Side-chain edits in a nanobody designed against an anti-sigma factor antagonist

The target, an anti-sigma factor antagonist: MIARLGTLGQEHPVTGVTIWRGCAVVHLAGELDLHNAPLLHRTLIELIDGGCRRVVVDATGLNFCDSVGLGVLIDAFKSMHAFSGELRLAAPDRNVRATLRMTGLIDVLGVRDTLQEVLDEFAD

The starting nanobody, numbered sequentially rather than by an antibody scheme: QVQLQESGGGLVQAGGSLRLSCAASGSIPSHYIMTWYRQAPGKQREWVATMLPFGTTLYASSVEGRFTLSRDNAKNTVYLQMNSLKPEDTAVYYCNLFSRTGFYWGQGTQVTVSS

Predicted starting complex, target first:
């Protein structure tokens, strides 16, 4: 239901959601910030409420993430953990990775270099 | 620009308590992450605790249950309440603010816990 997420069109951070062996892969592109983070939040909450317990946020196309964007990711991680689920962040670029390091959040999110690494881990 | 000032450090005996403050001034964004780090002599800087923009808090395992973050929005100040202090908590404590406009660091405040 990505198209239903509204008229924020060109700046929408979620480009697609793929369901793979009960795991949700949430694909991001562009910037994640105060203005569009609610769209990601809604997507993640809908997945959690729908019973998904394994989520990977694919940051391959993500070029920027501000404090609100990080907040959404961490809140989703804590929510998933509370239900004995898992959330991982895959393939953040150099700038997003540096931001995670500077905020102390890189170890919290279970960051991986590639989407395939996360999918391999979830298959176990 | 945002400027941060830590305060509340000092000398305290093991088992005691201190409250650190990180006061922000200047052009403060309405949404920010506030993080406390510490660095002991001869050691790498260690993440201590993080407060997310909407109030969620996260703690390093070494301090969880003993340290508590809180925020006074009217004063643009984040507090780190440190209870049951141990000699291992001795360090310079730094706060960091991350927002859309960038990262800002305080100068640090010394905490010394004697046995």
């Amino acid at each position: 239901m990505i198209a239903r997420l509204g008229t924020l069109g060109q700046e929408h951070p979620v480009t697609g959601v793929t369901i793979w062996r009960g795991c949700a892969v949430v694909h991001l592109a562009g910037e994640l910030d105060l203005h569009n983070a609610p769209l990601l939040h809604r997507t993640l909450i809908e997945l959690i409420d729908g019973g998904c317990r394994r989520v990977v946020v694919d940051a391959t196309g993500l070029n920027f993430c501000d404090s609100v964007g990080l907040g959404v990711l961490i809140d989703a991680f804590k929510s998933m953990h509370a239900f004995s689920g898992e959330l991982r962040l895959a393939a953040p670029d150099r700038n997003v990775r540096a931001t995670l390091r500077m905020t102390g959040l890189i170890d919290v999110l279970g960051v991986r270099d590639t989407l395939q690494e996360v999918l391999d881990e979830f298959a176990d | 620009q945002v400027q941060l000032q830590e305060s509340g450090g000092g000398l305290v005996q093991a088992g005691g308590s201190l409250r650190l403050s990180c006061a922000a001034s200047g052009s403060i964004p309405s949404h920010y992450i506030m993080t406390w780090y510490r660095q002991a002599p001869g050691k790498q800087r260690e993440w201590v605790a993080t407060m997310l923009p909407f109030g969620t808090t996260l703690y390093a395992s070494s301090v969880e249950g003993r340290f508590t973050l809180s925020r006074d929005n009217a004063k643009n100040t984040v507090y780190l309440q440190m209870n049951s202090l141990k000699p291992e908590d001795t360090a310079v404590y730094y706060c960091n603010l991350f927002s859309r406009t960038g990262f800002y660091w305080g100068q640090g405040t010394q905490v010394t816990v004697s046995s």

All structures and outcomes reported here were computed, and no affinity was measured.

The first mutant carried arginine in place of Phe98 and threonine in place of Ser99, both in CDR3. Phe98 had rested against target Asp66, Ser67, Leu70, Thr99 and Thr103, while Ser99 only grazed target Ser67. The modelled interaction got much weaker, and the binder could not be placed reliably. A charge in this partly nonpolar site may have been costly, although the edits were not separated.

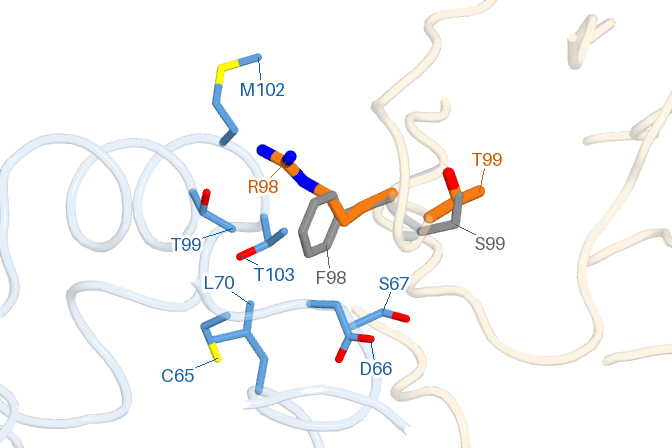
Arg98 and Thr99 laid onto the parent's pose near target Asp66, Leu70 and Thr103, with old side chains gray, new ones orange and target residues blue. The close-ups each come from a single predicted structure, whose polar contacts are dashed; a bond that most other predictions lack is treated as absent in the text.

Tryptophan was tried in place of Tyr32, a CDR1 residue in marginal contact with target Ser67. Predicted binding was essentially unchanged, and the starting design remained the parent sequence. The new ring was just as peripheral. Binder Arg100 reached target Leu34 and lost its salt bridges to Asp33 and Asp66, at no evident net cost.

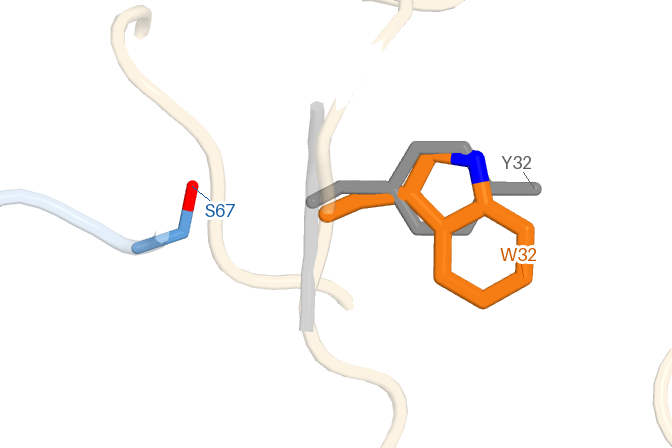
Tryptophan in place of Tyr32, beside target Ser67.

In CDR2, serine in place of Thr57 was combined with phenylalanine in place of Leu58. Both original residues had met target Lys78, Thr57 through a backbone hydrogen bond. The pair was expected to reduce affinity sharply. No dependable complex emerged, and either edit could have been responsible.

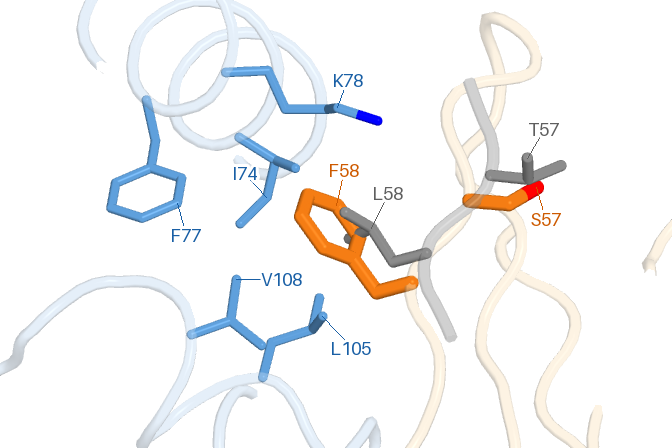
Ser57 and Phe58 near target Ile74, Phe77 and Lys78.

Phenylalanine in place of Leu58, the residue lying against target Lys78, was then tested alone. This mutant was also far less likely to bind, by the model, and its position was uncertain. The edit was thus sufficient for a large loss, perhaps because a rigid ring fitted poorly where an aliphatic chain had been.

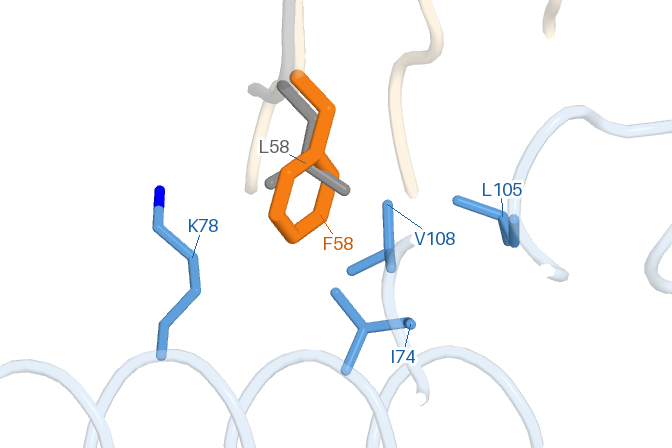
Phenylalanine in place of Leu58, near target Ile74, Lys78 and Val108.

Another CDR2 mutant had lysine in place of Thr56, which had hydrogen-bonded to target Asp75 and touched Lys78. The edit was predicted to impair binding, and no trustworthy pose was found. Lysine might have paired with Asp75, but its length and the like charge of target Lys78 probably counted against it.

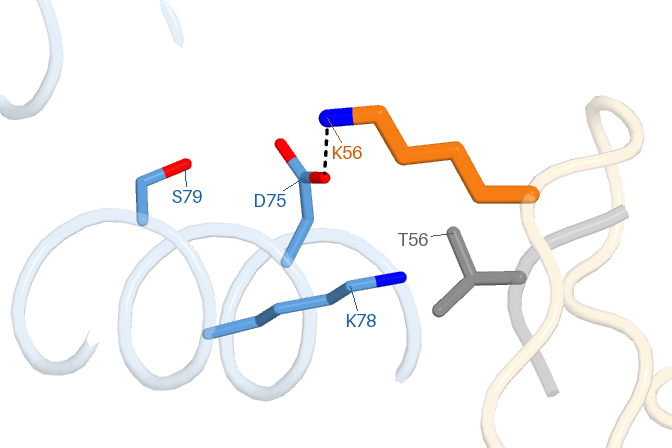
Lysine in place of Thr56, near target Asp75 and Lys78.

Isoleucine was introduced in place of Met34, a CDR1 residue with no steady hold on the target. The modelled interaction got stronger, and this mutant became the parent sequence. Ile34 made no steady contact either, so the contacts did not explain the gain. This position usually faces the nanobody core, where it may have steadied the loop.

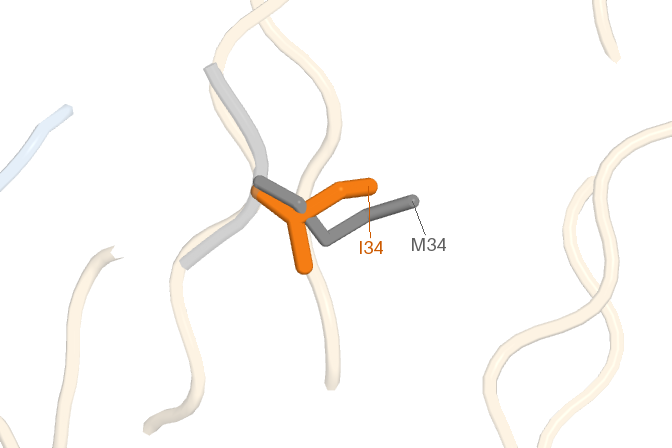
Isoleucine in place of Met34, with no target residue close enough to be drawn.

The next mutant had methionine in place of Phe103, whose CDR3 ring had leaned on target Thr99 and Met102. It was expected to hurt binding badly, and the model settled on no clear arrangement. A flexible chain presumably could not replace the ring's broad, flat face.

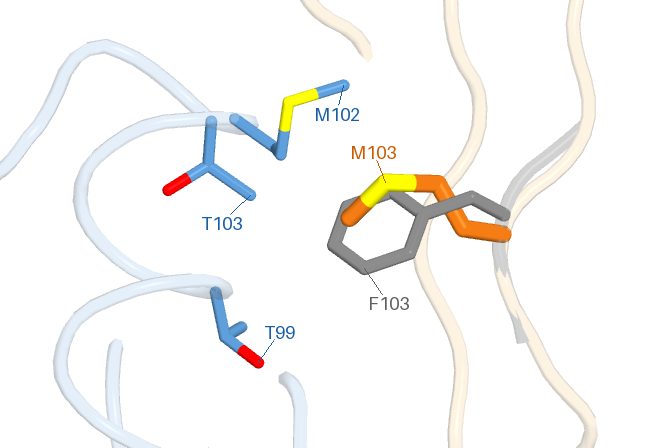
Methionine in place of Phe103, near target Thr99, Met102 and Thr103.

Tyrosine in place of His31 was paired with isoleucine in place of Leu58. His31 had touched target Leu34 and Val68 and made a backbone hydrogen bond to Ser67, while Leu58 lay against target Ile74 and Lys78. Together the edits were predicted to improve binding, and both entered the parent sequence. Each new residue kept the old partners, while binder Leu52 gained target Gly71 and binder Arg100 drew back from target Asp33. A closer nonpolar fit was plausible, but neither edit could be credited alone.

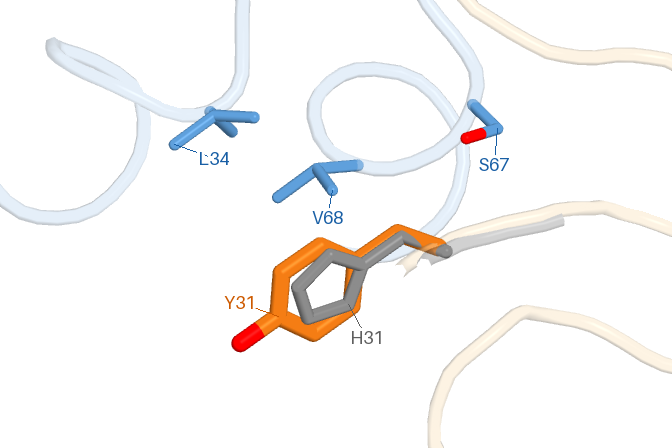
Tyrosine in place of His31, near target Leu34, Ser67 and Val68.

Asparagine was tested in place of Thr56, the hydrogen-bond partner of target Asp75. The edit was expected to enhance affinity and was carried forward. Asn56 kept that bond, and its short, neutral amide may have offered better geometry without bringing a charge near target Lys78.

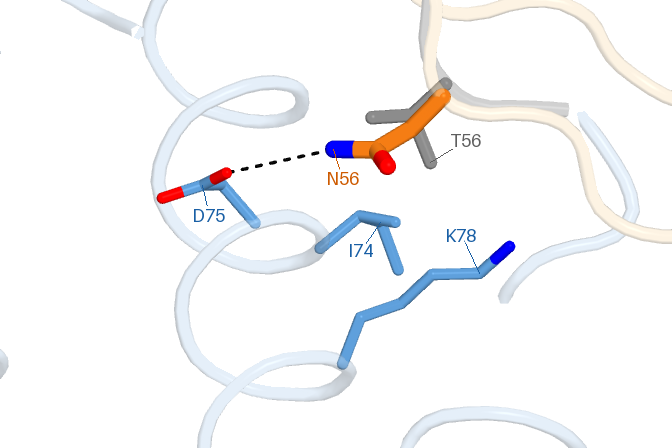
Asparagine in place of Thr56, near target Ile74, Asp75 and Lys78.

Valine in place of Phe103 again altered the contact with target Thr99 and Met102. The modelled interaction got weaker. Val103 reached only Met102, and binder Phe98 lost target Leu70, although binder Asn56 gained a hydrogen bond to target Lys78. Together with the methionine mutant, this suggested a need for the aromatic ring.

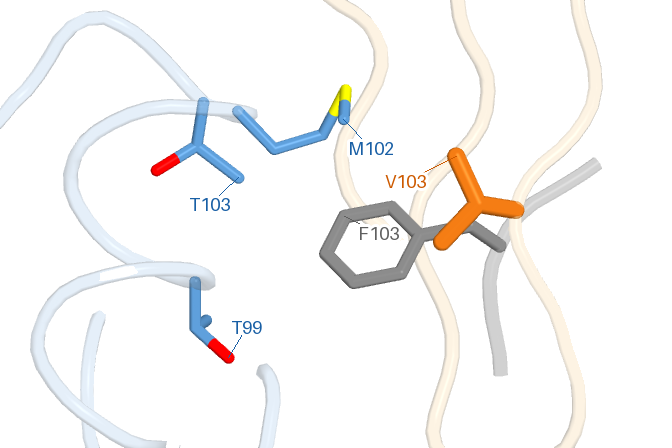
Valine in place of Phe103, near target Thr99 and Met102.

Glutamate was placed in CDR2 in place of Leu52, which had covered target Gly71 and Ile74. By the model, this mutant was less likely to bind. Glu52 kept both neighbors, but probably paid for holding a charge against a nonpolar helix face close to target Asp75.

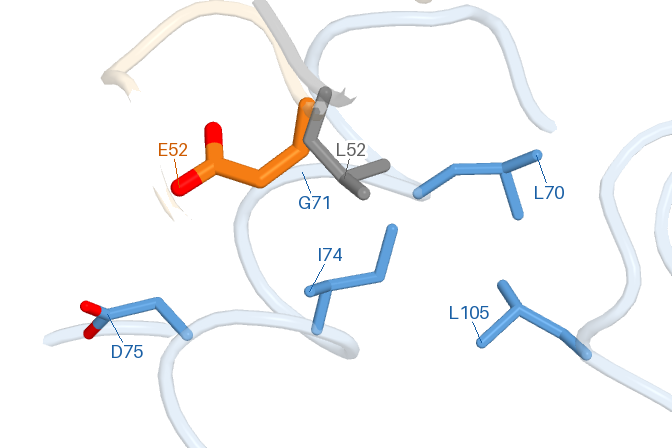
Glutamate in place of Leu52, near target Gly71, Ile74 and Asp75.

A double mutant carried glutamate in place of Tyr31 and aspartate in place of Tyr32. Tyr31 had contacted target Leu34, Ser67 and Val68, while Tyr32 merely brushed Ser67. The pair was predicted to impair binding severely. Glu31 retained only Val68, losing the backbone hydrogen bond, and binder Leu52 and Pro53 lost target Gly71 and Ser67, respectively. The acids probably suited this nonpolar patch poorly, though their shares were unresolved.

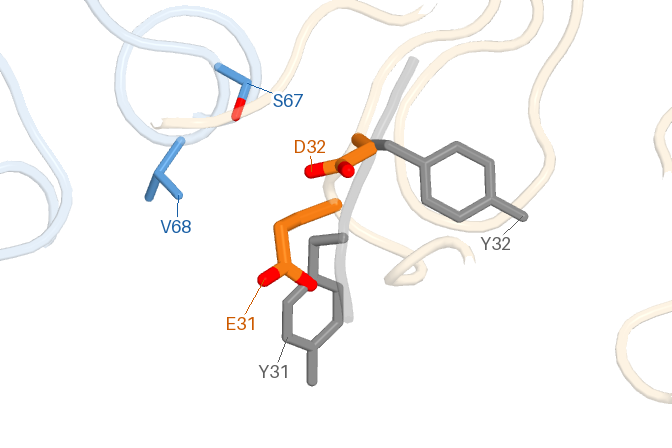
Glu31 and Asp32 near target Ser67 and Val68, with the old binder laid onto the new pose.

Tryptophan was also tried in place of Tyr31, at the same patch of target Leu34, Ser67 and Val68. A large drop in affinity was expected. Trp31 kept the backbone bond and Val68 but lost target Leu34, and binder Leu52 lost target Gly71. The larger ring may have been unable to seat itself as tyrosine had.

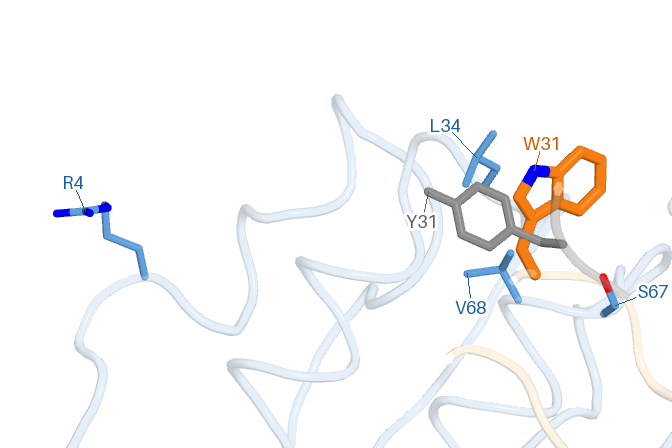
Tryptophan in place of Tyr31, near target Leu34, Ser67 and Val68.

Isoleucine in place of Thr50 changed a CDR2 residue that had hydrogen-bonded to the backbone of target Thr103. The modelled interaction became far weaker. Ile50, lacking a hydroxyl, touched target Leu105 instead. Binder Ile33 and Thr35 lost target Thr103, and binder Tyr37 traded its bond to the backbone of target Arg101 for one to Thr103. The small polar side chain had probably anchored this region.

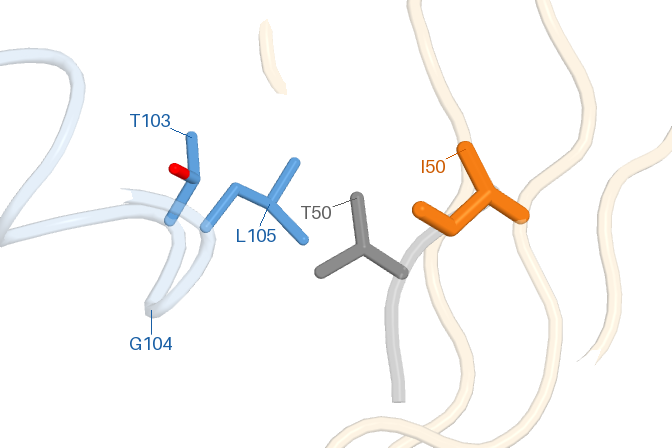
Isoleucine in place of Thr50, near target Thr103, Gly104 and Leu105.

In CDR1, valine was put in place of Ile33, which had met target Ser67, Leu70 and Thr103. This edit was expected to help, and it joined the parent sequence. Val33 kept Ser67 and Thr103 but no longer reached Leu70. The contacts offered no clear explanation, although a shorter side chain may have eased crowding.

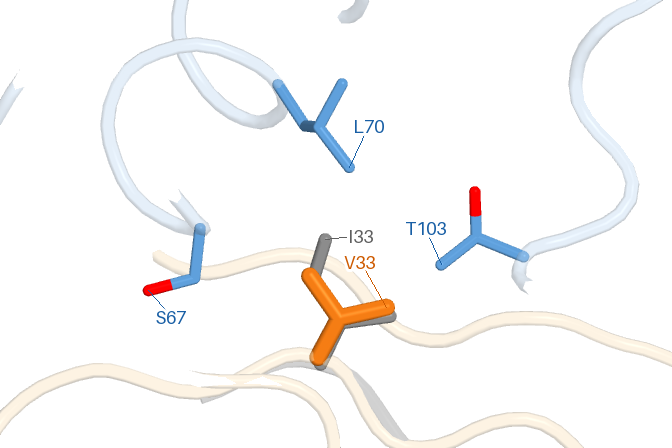
Valine in place of Ile33, near target Ser67, Leu70 and Thr103.

Isoleucine was then tried in place of Leu52, which now touched target Leu70, Gly71 and Ile74. The model rated this mutant much less likely to bind. Ile52 lost Leu70, and binder Phe54 and Asn56 lost target Val68 and Ile74, respectively. New hydrogen bonds elsewhere did not compensate. Branching nearer the backbone probably spoiled the fit, so shape appeared to matter as well as nonpolar character.

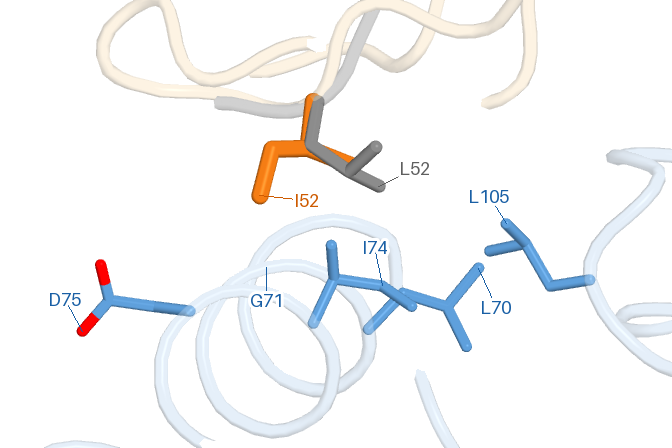
Isoleucine in place of Leu52, near target Leu70, Gly71 and Ile74.

Another mutant carried tryptophan in place of Thr35, a CDR1 residue adjoining target Thr103. It was predicted to impair binding greatly, and its placement was unreliable. There was probably no room for so bulky a ring.

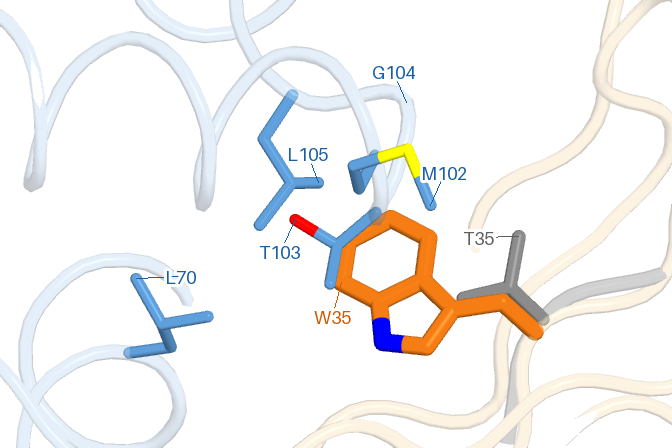
Trp35 laid onto the parent's pose, near target Leu70, Met102 and Thr103.

Leucine in place of Phe98 changed the residue spanning target Asp66, Ser67, Leu70, Thr99 and Thr103. The edit was expected to reduce affinity. Leu98 held only the threonines, and binder Asn56 exchanged its bond to target Asp75 for one to the Gly71 backbone. The full ring seemed necessary to bridge this site.

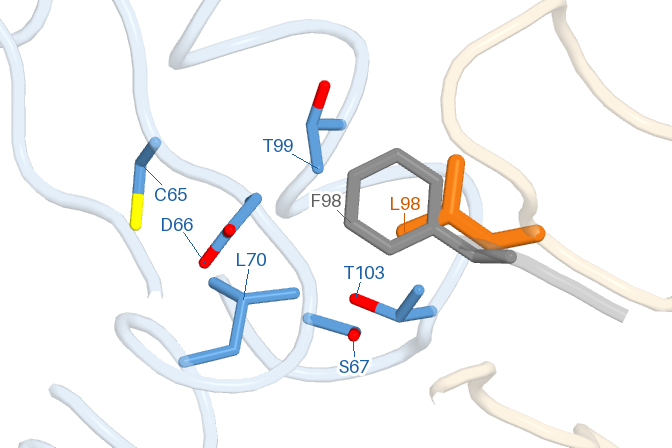
Leucine in place of Phe98, near target Asp66, Leu70, Thr99 and Thr103.

Asparagine was tested in place of Arg100, a CDR3 residue that had touched target Phe64 and formed salt bridges with Asp33 and Asp66. The modelled interaction stayed about the same, and the parent sequence was retained. Asn100 made no lasting contact, suggesting that the salt bridges had added little, perhaps because water competed for those charges.

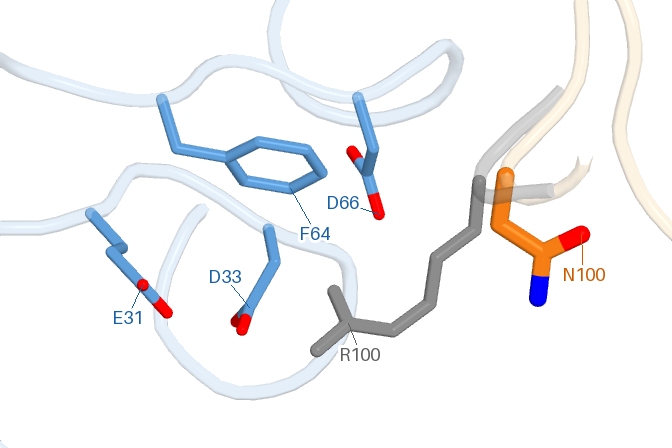
Asparagine in place of Arg100, near target Asp33, Phe64 and Asp66.

The best design combined Tyr31, Val33, Ile34, Asn56 and Ile58. It had a confidently modelled interface and was predicted to bind far better than the starting nanobody.

Its sequence was: QVQLQESGGGLVQAGGSLRLSCAASGSIPSYYVITWYRQAPGKQREWVATMLPFGNTIYASSVEGRFTLSRDNAKNTVYLQMNSLKPEDTAVYYCNLFSRTGFYWGQGTQVTVSS

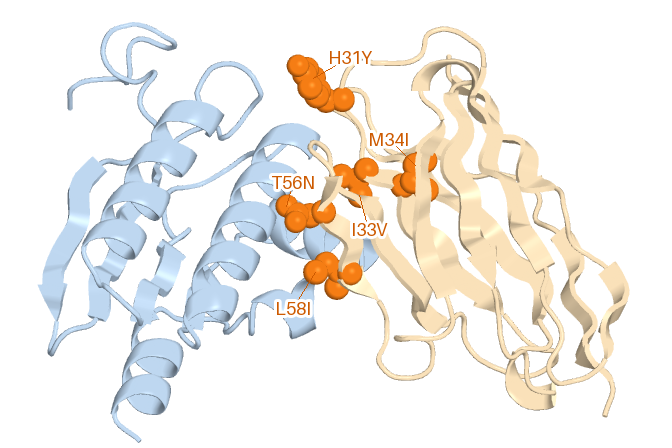
The final complex, with the target pale blue, the binder pale orange and side chains that differ from the start as orange spheres.

Overall, the predictions favored closely fitted, uncharged side chains against the target helix from Ser67 to Lys78 and the stretch from Thr99 to Gly104. On the binder, this meant phenylalanine at 98 and 103, leucine at 52 and valine at 33, with isoleucine at 34 away from the interface. Tyrosine at 31 and isoleucine at 58 were favored as a pair. Short polar residues suited the hydrogen-bonding sites, with Thr50 facing the target Thr103 backbone and Asn56 facing target Asp75. Framework Tyr37 also bonded to the target backbone but was never varied. Binder positions 32 and 100 each tolerated a substitution. The predictions argued against larger rings at 31, 35 and 58, charge at 52 or 56, an acidic pair at 31 and 32, isoleucine at 50 or 52, and loss of either CDR3 phenylalanine.